# Binder mutations against a Halopseudomonas KilA-N domain-containing protein

The target is a KilA-N domain-containing protein from Halopseudomonas.

Target sequence: MTNTNIITRDYNGNVFHFREDGYFNMTKATKAFGKQLINFWSNVSTTEYILELAAAVDTHWNPNVFSNRLERVQAARSLLTNSFQGRAGGTWGHPKLAVFFARWLDIKFAVFCDMVIDDILNKKAELTITKPEESAVMASL

Starting binder: MSRDDRLFEAFLEGLSPQAQRVFRQFWQDYQDERDAEDEDASIAERERDDEQFVDGAFAQYRNLTGGRLSAEDRAELEAFRQFIRAVRRLHQ

Predicted structure:
């Protein structure tokens, strides 16, 4: 399974891009709403959120290795995003960042993103196998 | 390395170490914004968007530095504004 496959979904006539690992193109989404992504990063609430999220998603997160808060925040952003130049360009955000980010754009869009990401990740989990036989026996009762 | 990237690296050499670390991220963000520009946008619209981007960079830097910008911080951010304006003029 590769993380380079792009999943597209339509929302209000705009096409939004997801990876199979649930990463989400934040740059393109921000443009679709007539905003600039740098303003998301400028919010204090974003800074507080990504520091907490980094600690939650990375078991090796150690804030004490950073010289100051600025470096700690930059490290958290680097953990939670991938940025690429060129054809697939833009900043792609971790699935657990995506709903917080989407709420900054629009609350209905955030619900949409949550449902798309859950759908992507649930299909991936099903493919990595759970024995369904116990559930099927119960359902046949 | 692009011509714009070489110009950016030359610009960075005169800045504080903290600004150099943060402005590299701003530069990547700006290039992402520019790559995503509406192909039909006027030059005036693009220049307005650039000014708004730099205003966002001021806000983000203020956030990262604990809510206040020193006189040096403001001077370096203003130099970044002039750099963005110069790069825009090279591309029209």
């Amino acid at each position: 399974m590769t993380n380079t496959n792009i999943i597209t979904r339509d929302y209000n006539g705009n096409v939004f891009h997801f990876r199979e690992d649930g990463y989400f193109n934040m740059t393109k989404a921000t443009k679709a709403f007539g905003k600039q992504l740098i303003n998301f990063w400028s919010n204090v609430s974003t800074t507080e959120y990504i520091l907490e999220l980094a600690a939650a998603v990375d078991t090796h997160w150690n804030p004490n290795v950073f010289s100051n808060r600025l470096e700690r925040v930059q490290a958290a952003r680097s953990l939670l995003t991938n940025s690429f130049q060129g054809r697939a360009g833009g900043t792609w955000g971790h699935p657990k960042l995506a709903v917080f980010f989407a709420r900054w754009l629009d609350i209905k869009f955030a619900v949409f993103c949550d449902m798309v990401i859950d759908d992507i990740l649930n299909k991936k989990a099903e493919l990595t196998i759970t024995k369904p036989e116990e559930s099927a026996v119960m359902a046949s009762l | 390395m692009s011509r714009d990237d070489r110009l950016f690296e030359a610009f960075l050499e005169g800045l504080s170490p903290q600004a150099q670390r943060v402005f590299r991220q701003f530069w990547q963000d700006y290039q992402d914004e520019r790559d995503a520009e509406d192909e039909d946008a006027s030059i005036a619209e693009r220049e307005r968007d650039d000014e708004q981007f730099v205003d966002g960079a001021f806000a983000q830097y203020r956030n990262l530095t604990g809510g206040r910008l020193s006189a040096e911080d403001r001077a370096e951010l203003e130099a970044f504004r002039q750099f963005i304006r110069a790069v825009r003029r090279l591309h029209q």

All structures and binding outcomes here are computed, and none has been checked by experiment.

## A59->V/N63->Y

In binder helix 3, A59 grazes target S42. N63 hydrogen-bonds to target T47, R69 and the backbone of S42 and N43, and packs against V44. Predicted affinity falls sharply, so the starting design remains the baseline. V59 packs on S42 and Y63 on V44 and T47, but of the hydrogen bonds only the one to R69 survives. A bulky ring probably cannot reproduce the small amide's network, though valine may share the blame.

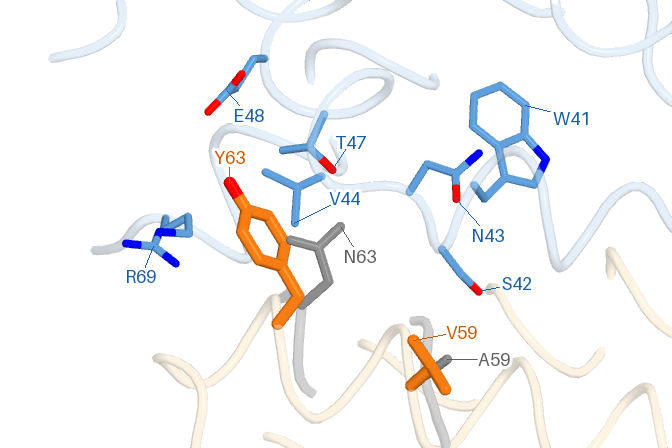
A59->V/N63->Y near target S42, N43, V44, T47 and R69, with old side chains gray, new ones orange and target residues blue. The close-ups each come from a single predicted structure, whose polar contacts are dashed; the discussion ignores those that don't recur across predictions.

## V22->A/Q52->E

Binder V22, in helix 2, rests on target L70, while Q52, in helix 3, only brushes target Q36. This candidate is more likely to bind, by the model, and becomes the baseline. A22 makes little contact, but E52 packs on Q36 and hydrogen-bonds to target Q36 and N39. A carboxylate accepting bonds from these amides plausibly explains the gain, although neither mutation is tested alone.

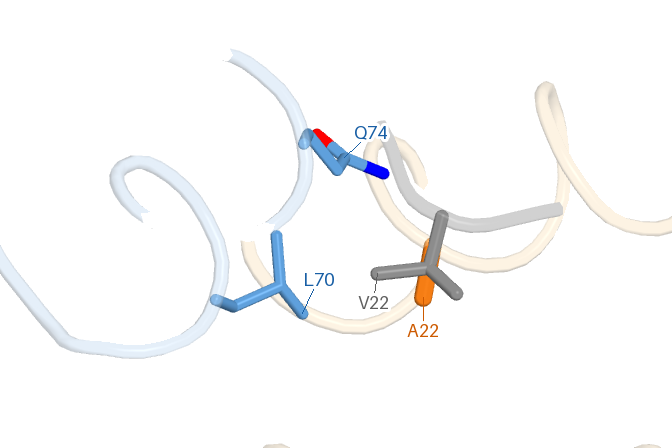
V22->A beside target L70 and Q74.

## Q31->L/F53->N

Binder Q31 lightly touches target Q85, and F53 packs against target I38. The pair is expected to hurt and is dropped. L31 finds no stable partner, while N53 hydrogen-bonds to target Q36 and still meets I38. A small polar group likely covers that isoleucine less well than an aromatic ring.

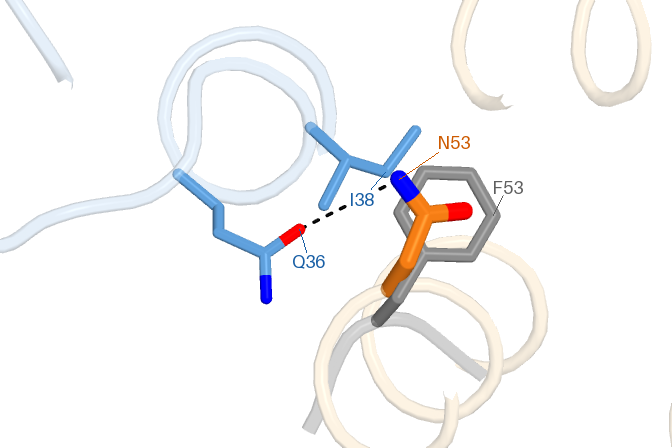
F53->N beside target Q36 and I38.

## E33->L/D49->N

Binder E33 packs on target Q36 and hydrogen-bonds to the backbone of L37; binder D49 has a backbone hydrogen bond with Q36. Predicted affinity rises, making this the new baseline. L33 keeps the packing without the L37 bond, and N49 keeps its bond. Binder D38 gains a salt bridge to target K31, and binder A36 and F53 gain backbone hydrogen bonds to K31 and Q36, respectively. Shedding two negative charges may let this region settle closer.

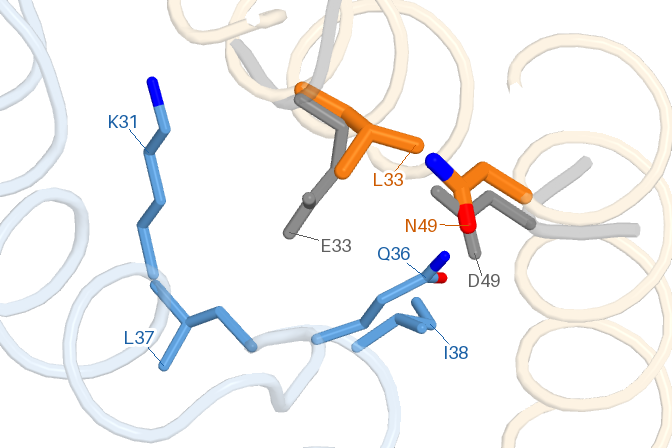
E33->L/D49->N near target K31, Q36, L37 and I38.

## D29->N/E39->K

Binder D29, in helix 2, forms a salt bridge with target R77, and loop residue E39 forms one with target R87. The candidate is far less likely to bind, by the model, and is set aside. No reliable bound structure emerges, so new contacts cannot be read. Neutralizing one acid and reversing the other's charge presumably costs the attraction to both arginines.

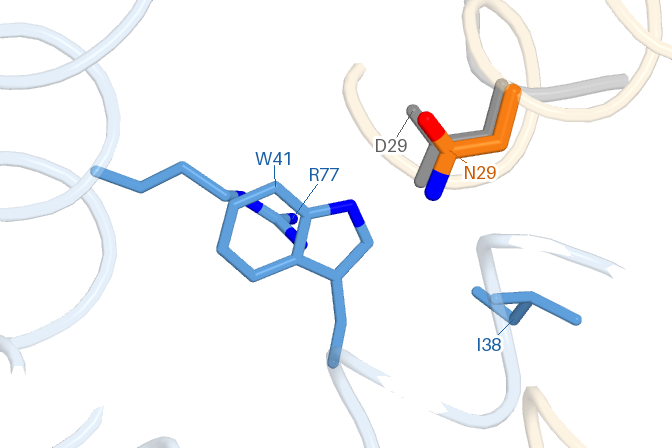
D29->N with target I38, W41 and R77.

## Q31->E/E39->D

Binder Q31 grazes target Q85, and E39 pairs with target R87. Predicted affinity holds about level, and the baseline stands. E31 remains marginal, while the shorter D39 has no consistent contact. That particular salt bridge therefore seems dispensable, at least while the loop stays acidic.

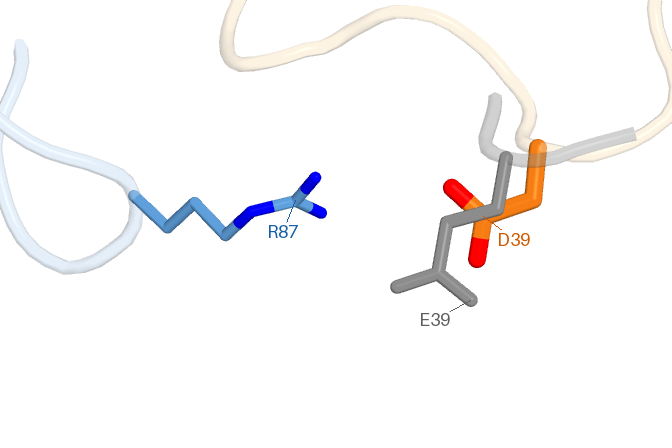
E39->D near target R87.

## R21->V/N49->D

Binder R21 packs on target L70 and E71, salt-bridges to E71 and has a backbone hydrogen bond with Q74. Binder N49 has one with target Q36. The mutations are expected to make little difference and are not kept. V21 retains only L70 packing, suggesting that the E71 bridge adds little. D49 preserves its bond, and the tolerated reversal hints that L33 drove the earlier gain.

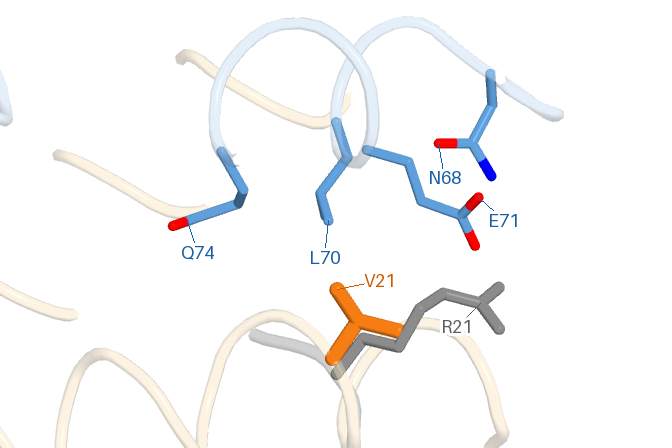
R21->V among target L70, E71 and Q74.

## R21->V/D38->P

Binder R21 again gives up its place against target L70, E71 and Q74, now together with loop residue D38, the salt-bridge partner of target K31. This candidate is predicted to bind more weakly and is discarded. V21 packs on L70, but P38 has no lasting contact. Since valine was tolerated before, proline is the likelier cause, removing a charge pair and restricting the loop.

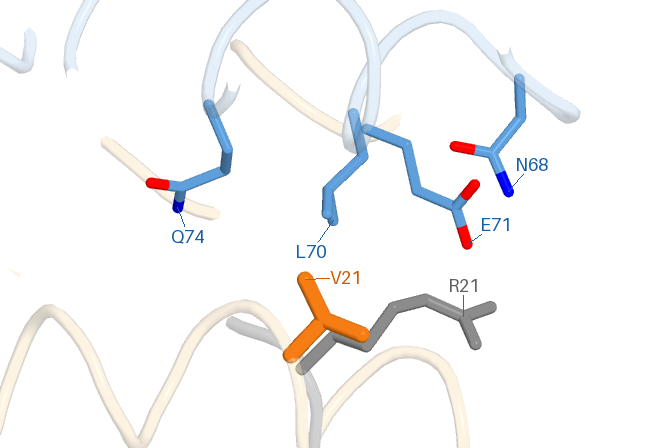
R21->V facing target L70, E71 and Q74.

## R21->E/E39->D

Binder R21 and E39 form salt bridges with target E71 and R87, respectively. Predicted affinity is essentially unchanged, as is the baseline. E21 packs on target L70 despite the like charge of nearby E71, and D39 reaches R87 this time. Charge at binder position 21 appears to matter little.

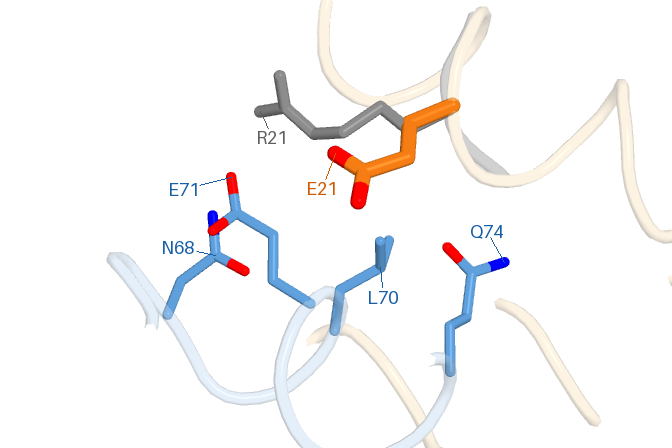
R21->E near target L70, E71 and Q74.

## A36->Y/F53->L

Binder A36 has a backbone hydrogen bond with target K31; F53 has one with target Q36 and packs on I38. Predicted affinity falls, and the baseline stays. Y36 packs on target T27 and K28 and hydrogen-bonds to N25 and the backbone of R87 and G89. L53 keeps phenylalanine's contacts, but binder N63 loses its bond to target S42. The added contacts do not explain the decline; leucine may simply fill its site less well.

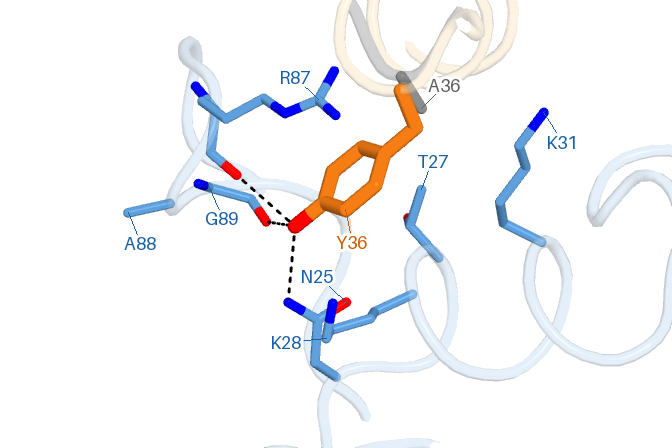
A36->Y among target N25, T27, K28, K31, R87 and G89.

## D35->V/F53->L

Binder D35 hydrogen-bonds to the backbone of target G86, while F53 contacts target Q36 and I38. The pair is expected to hurt substantially and is not carried forward. V35 packs on target T27 but has no side-chain acceptor for G86, and L53 keeps only I38. Binder N63 also loses its bonds to target R69, suggesting a disturbance that spreads along the interface.

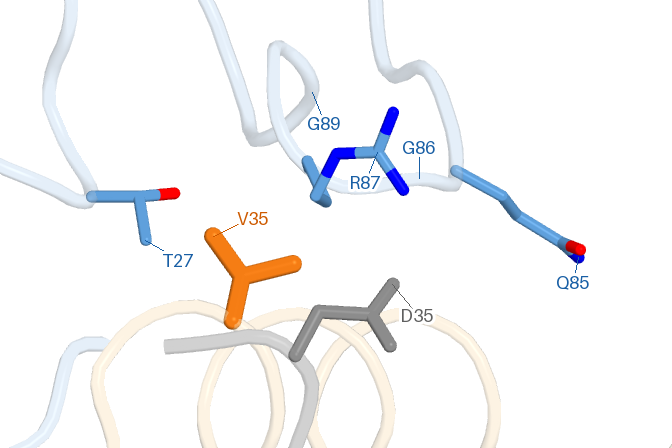
D35->V near target T27, Q85 and G86.

## D35->N/L64->E

Binder D35 bonds to the target G86 backbone, and L64, in helix 3, packs against target L70 and V73. The model rates this candidate less likely to bind, so the baseline holds. N35 merely skims target Q85. E64 keeps the packing and adds hydrogen bonds to target Q74 and the L70 backbone. These may not repay the lost G86 bond or the cost of placing charge against hydrophobic side chains.

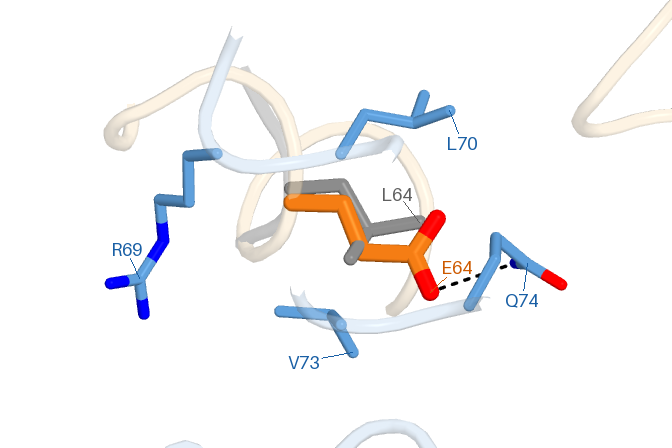
L64->E against target L70, V73 and Q74.

## E39->Q/F53->L

Binder E39 pairs with target R87, and F53 lies against target I38 with a backbone bond to Q36. Predicted affinity drops steeply, and both mutations are left behind. Q39 has no stable contact, and L53 retains only I38. Since aspartate was tolerated at 39 even without a bridge, losing the negative charge may matter more than losing the contact. The recurring leucine is also suspect.

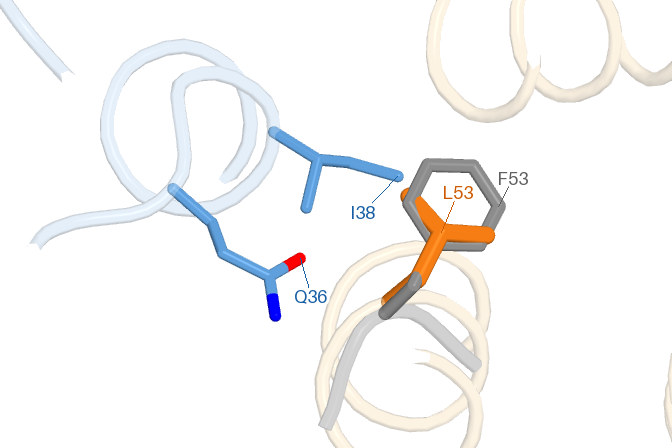
F53->L next to target Q36 and I38.

## E39->Y/L64->M

Binder E39 salt-bridges to target R87, while L64 covers target L70 and V73. The candidate is predicted to bind much more weakly than the baseline, which stays. Y39 finds no partner. M64 extends its packing to target Q74 and gains a backbone bond with L70, but neighboring binder N63 loses hydrogen bonds to target T47 and R69. Both the missing acid and the disturbed asparagine are plausible causes.

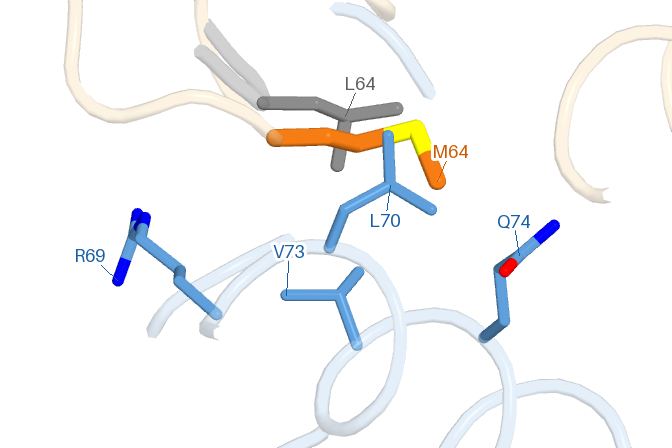
L64->M beside target R69, L70, V73 and Q74.

## A22->H/E37->I

Binder A22 sits at the fringe of target L70 and Q74, and loop residue E37 just reaches target K31. These mutations are expected to hurt and are not adopted. H22 packs on L70 and I37 stays peripheral, while binder R21 loses L70 and N63 loses its bonds to target R69. Histidine may crowd this patch, and isoleucine removes an acid near a lysine.

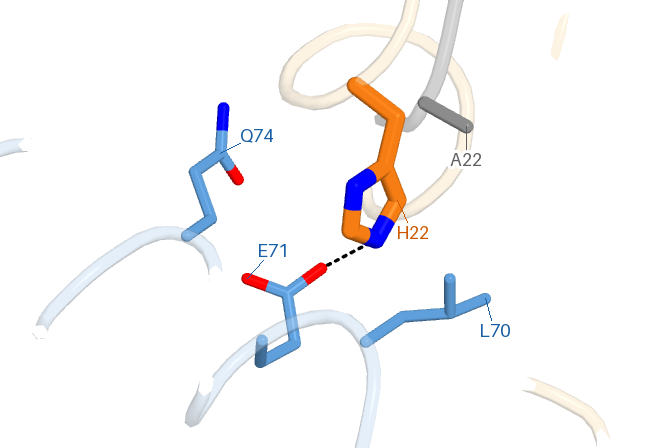
A22->H near target L70, E71 and Q74.

## D32->L/Q60->Y

Binder D32, in helix 2, hydrogen-bonds to target T91, and Q60, in helix 3, packs on target W41 and S42. This candidate is predicted to bind more tightly and takes over as the baseline. L32 trades the bond for packing on target Q85 and G90. Y60 keeps W41 and S42, adds target I38 and hydrogen-bonds to R77. Tyrosine plausibly suits a hydrophobic patch with a polar rim, but either mutation could supply the gain.

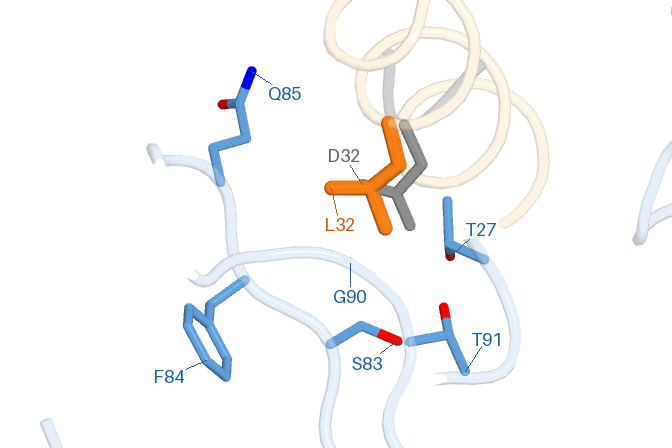
D32->L among target Q85, G90 and T91.

## Q25->H/A36->E

Binder Q25 packs against and hydrogen-bonds to target Q74 and R77, while A36 now barely reaches target T27 and K31. Predicted affinity scarcely moves, so the baseline is retained. H25 keeps Q74 but loses R77. E36 gains a salt bridge to target K28, plus packing and a backbone bond with K31. Gains and losses may cancel.

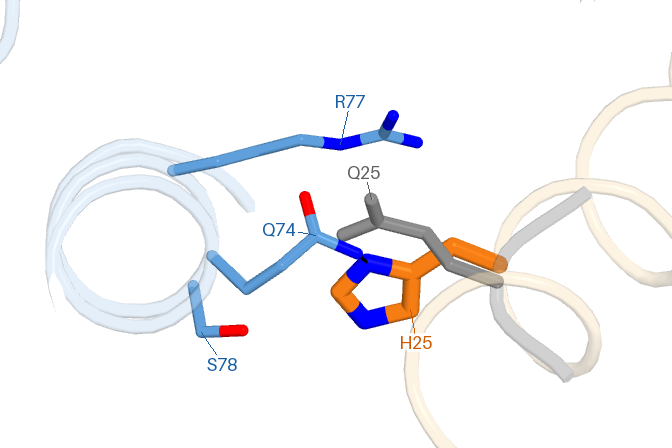
Q25->H beside target Q74 and R77.

## The best design and what the predictions favor

The best design carries V22->A/D32->L/E33->L/D49->N/Q52->E/Q60->Y. It has a confidently modelled interface and is far more likely to bind than the starting design, by the model.

Final binder: MSRDDRLFEAFLEGLSPQAQRAFRQFWQDYQLLRDAEDEDASIAERERNDEEFVDGAFAYYRNLTGGRLSAEDRAELEAFRQFIRAVRRLHQ

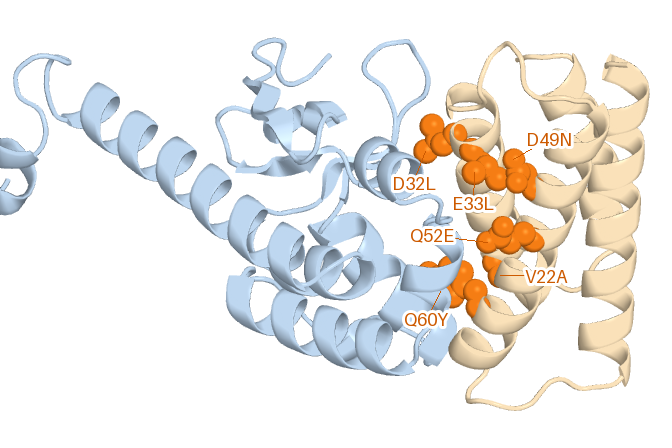
The final complex, with the target pale blue, the binder pale orange and side chains that differ from the start as orange spheres.

The predictions favor aromatic residues at binder positions 53 and 60 over target I38, with Y60 also reaching W41 and R77. They favor leucine at 64 against target L70 and V73, at 32 against Q85 and G90, and at 33 against Q36. Binder N63 supplies a compact amide for the target backbone from W41 to N43 and for T47 and R69, while E52 accepts a hydrogen bond from target N39.

Acids are favored at binder 29 and 38, facing target R77 and K31, and at 35, near target Q85 and G86. Position 39 also seems to need an acid, although its bridge to target R87 is not among the final design's contacts. Binder 21 tolerates varied chemistry, and 49 appears to accept aspartate or asparagine.

The predictions argue against removing those acids, shrinking binder F53, or adding bulk at 22 or 63. Because mutations come in pairs, each preference is an inference, and extra contacts alone do not reliably raise predicted affinity.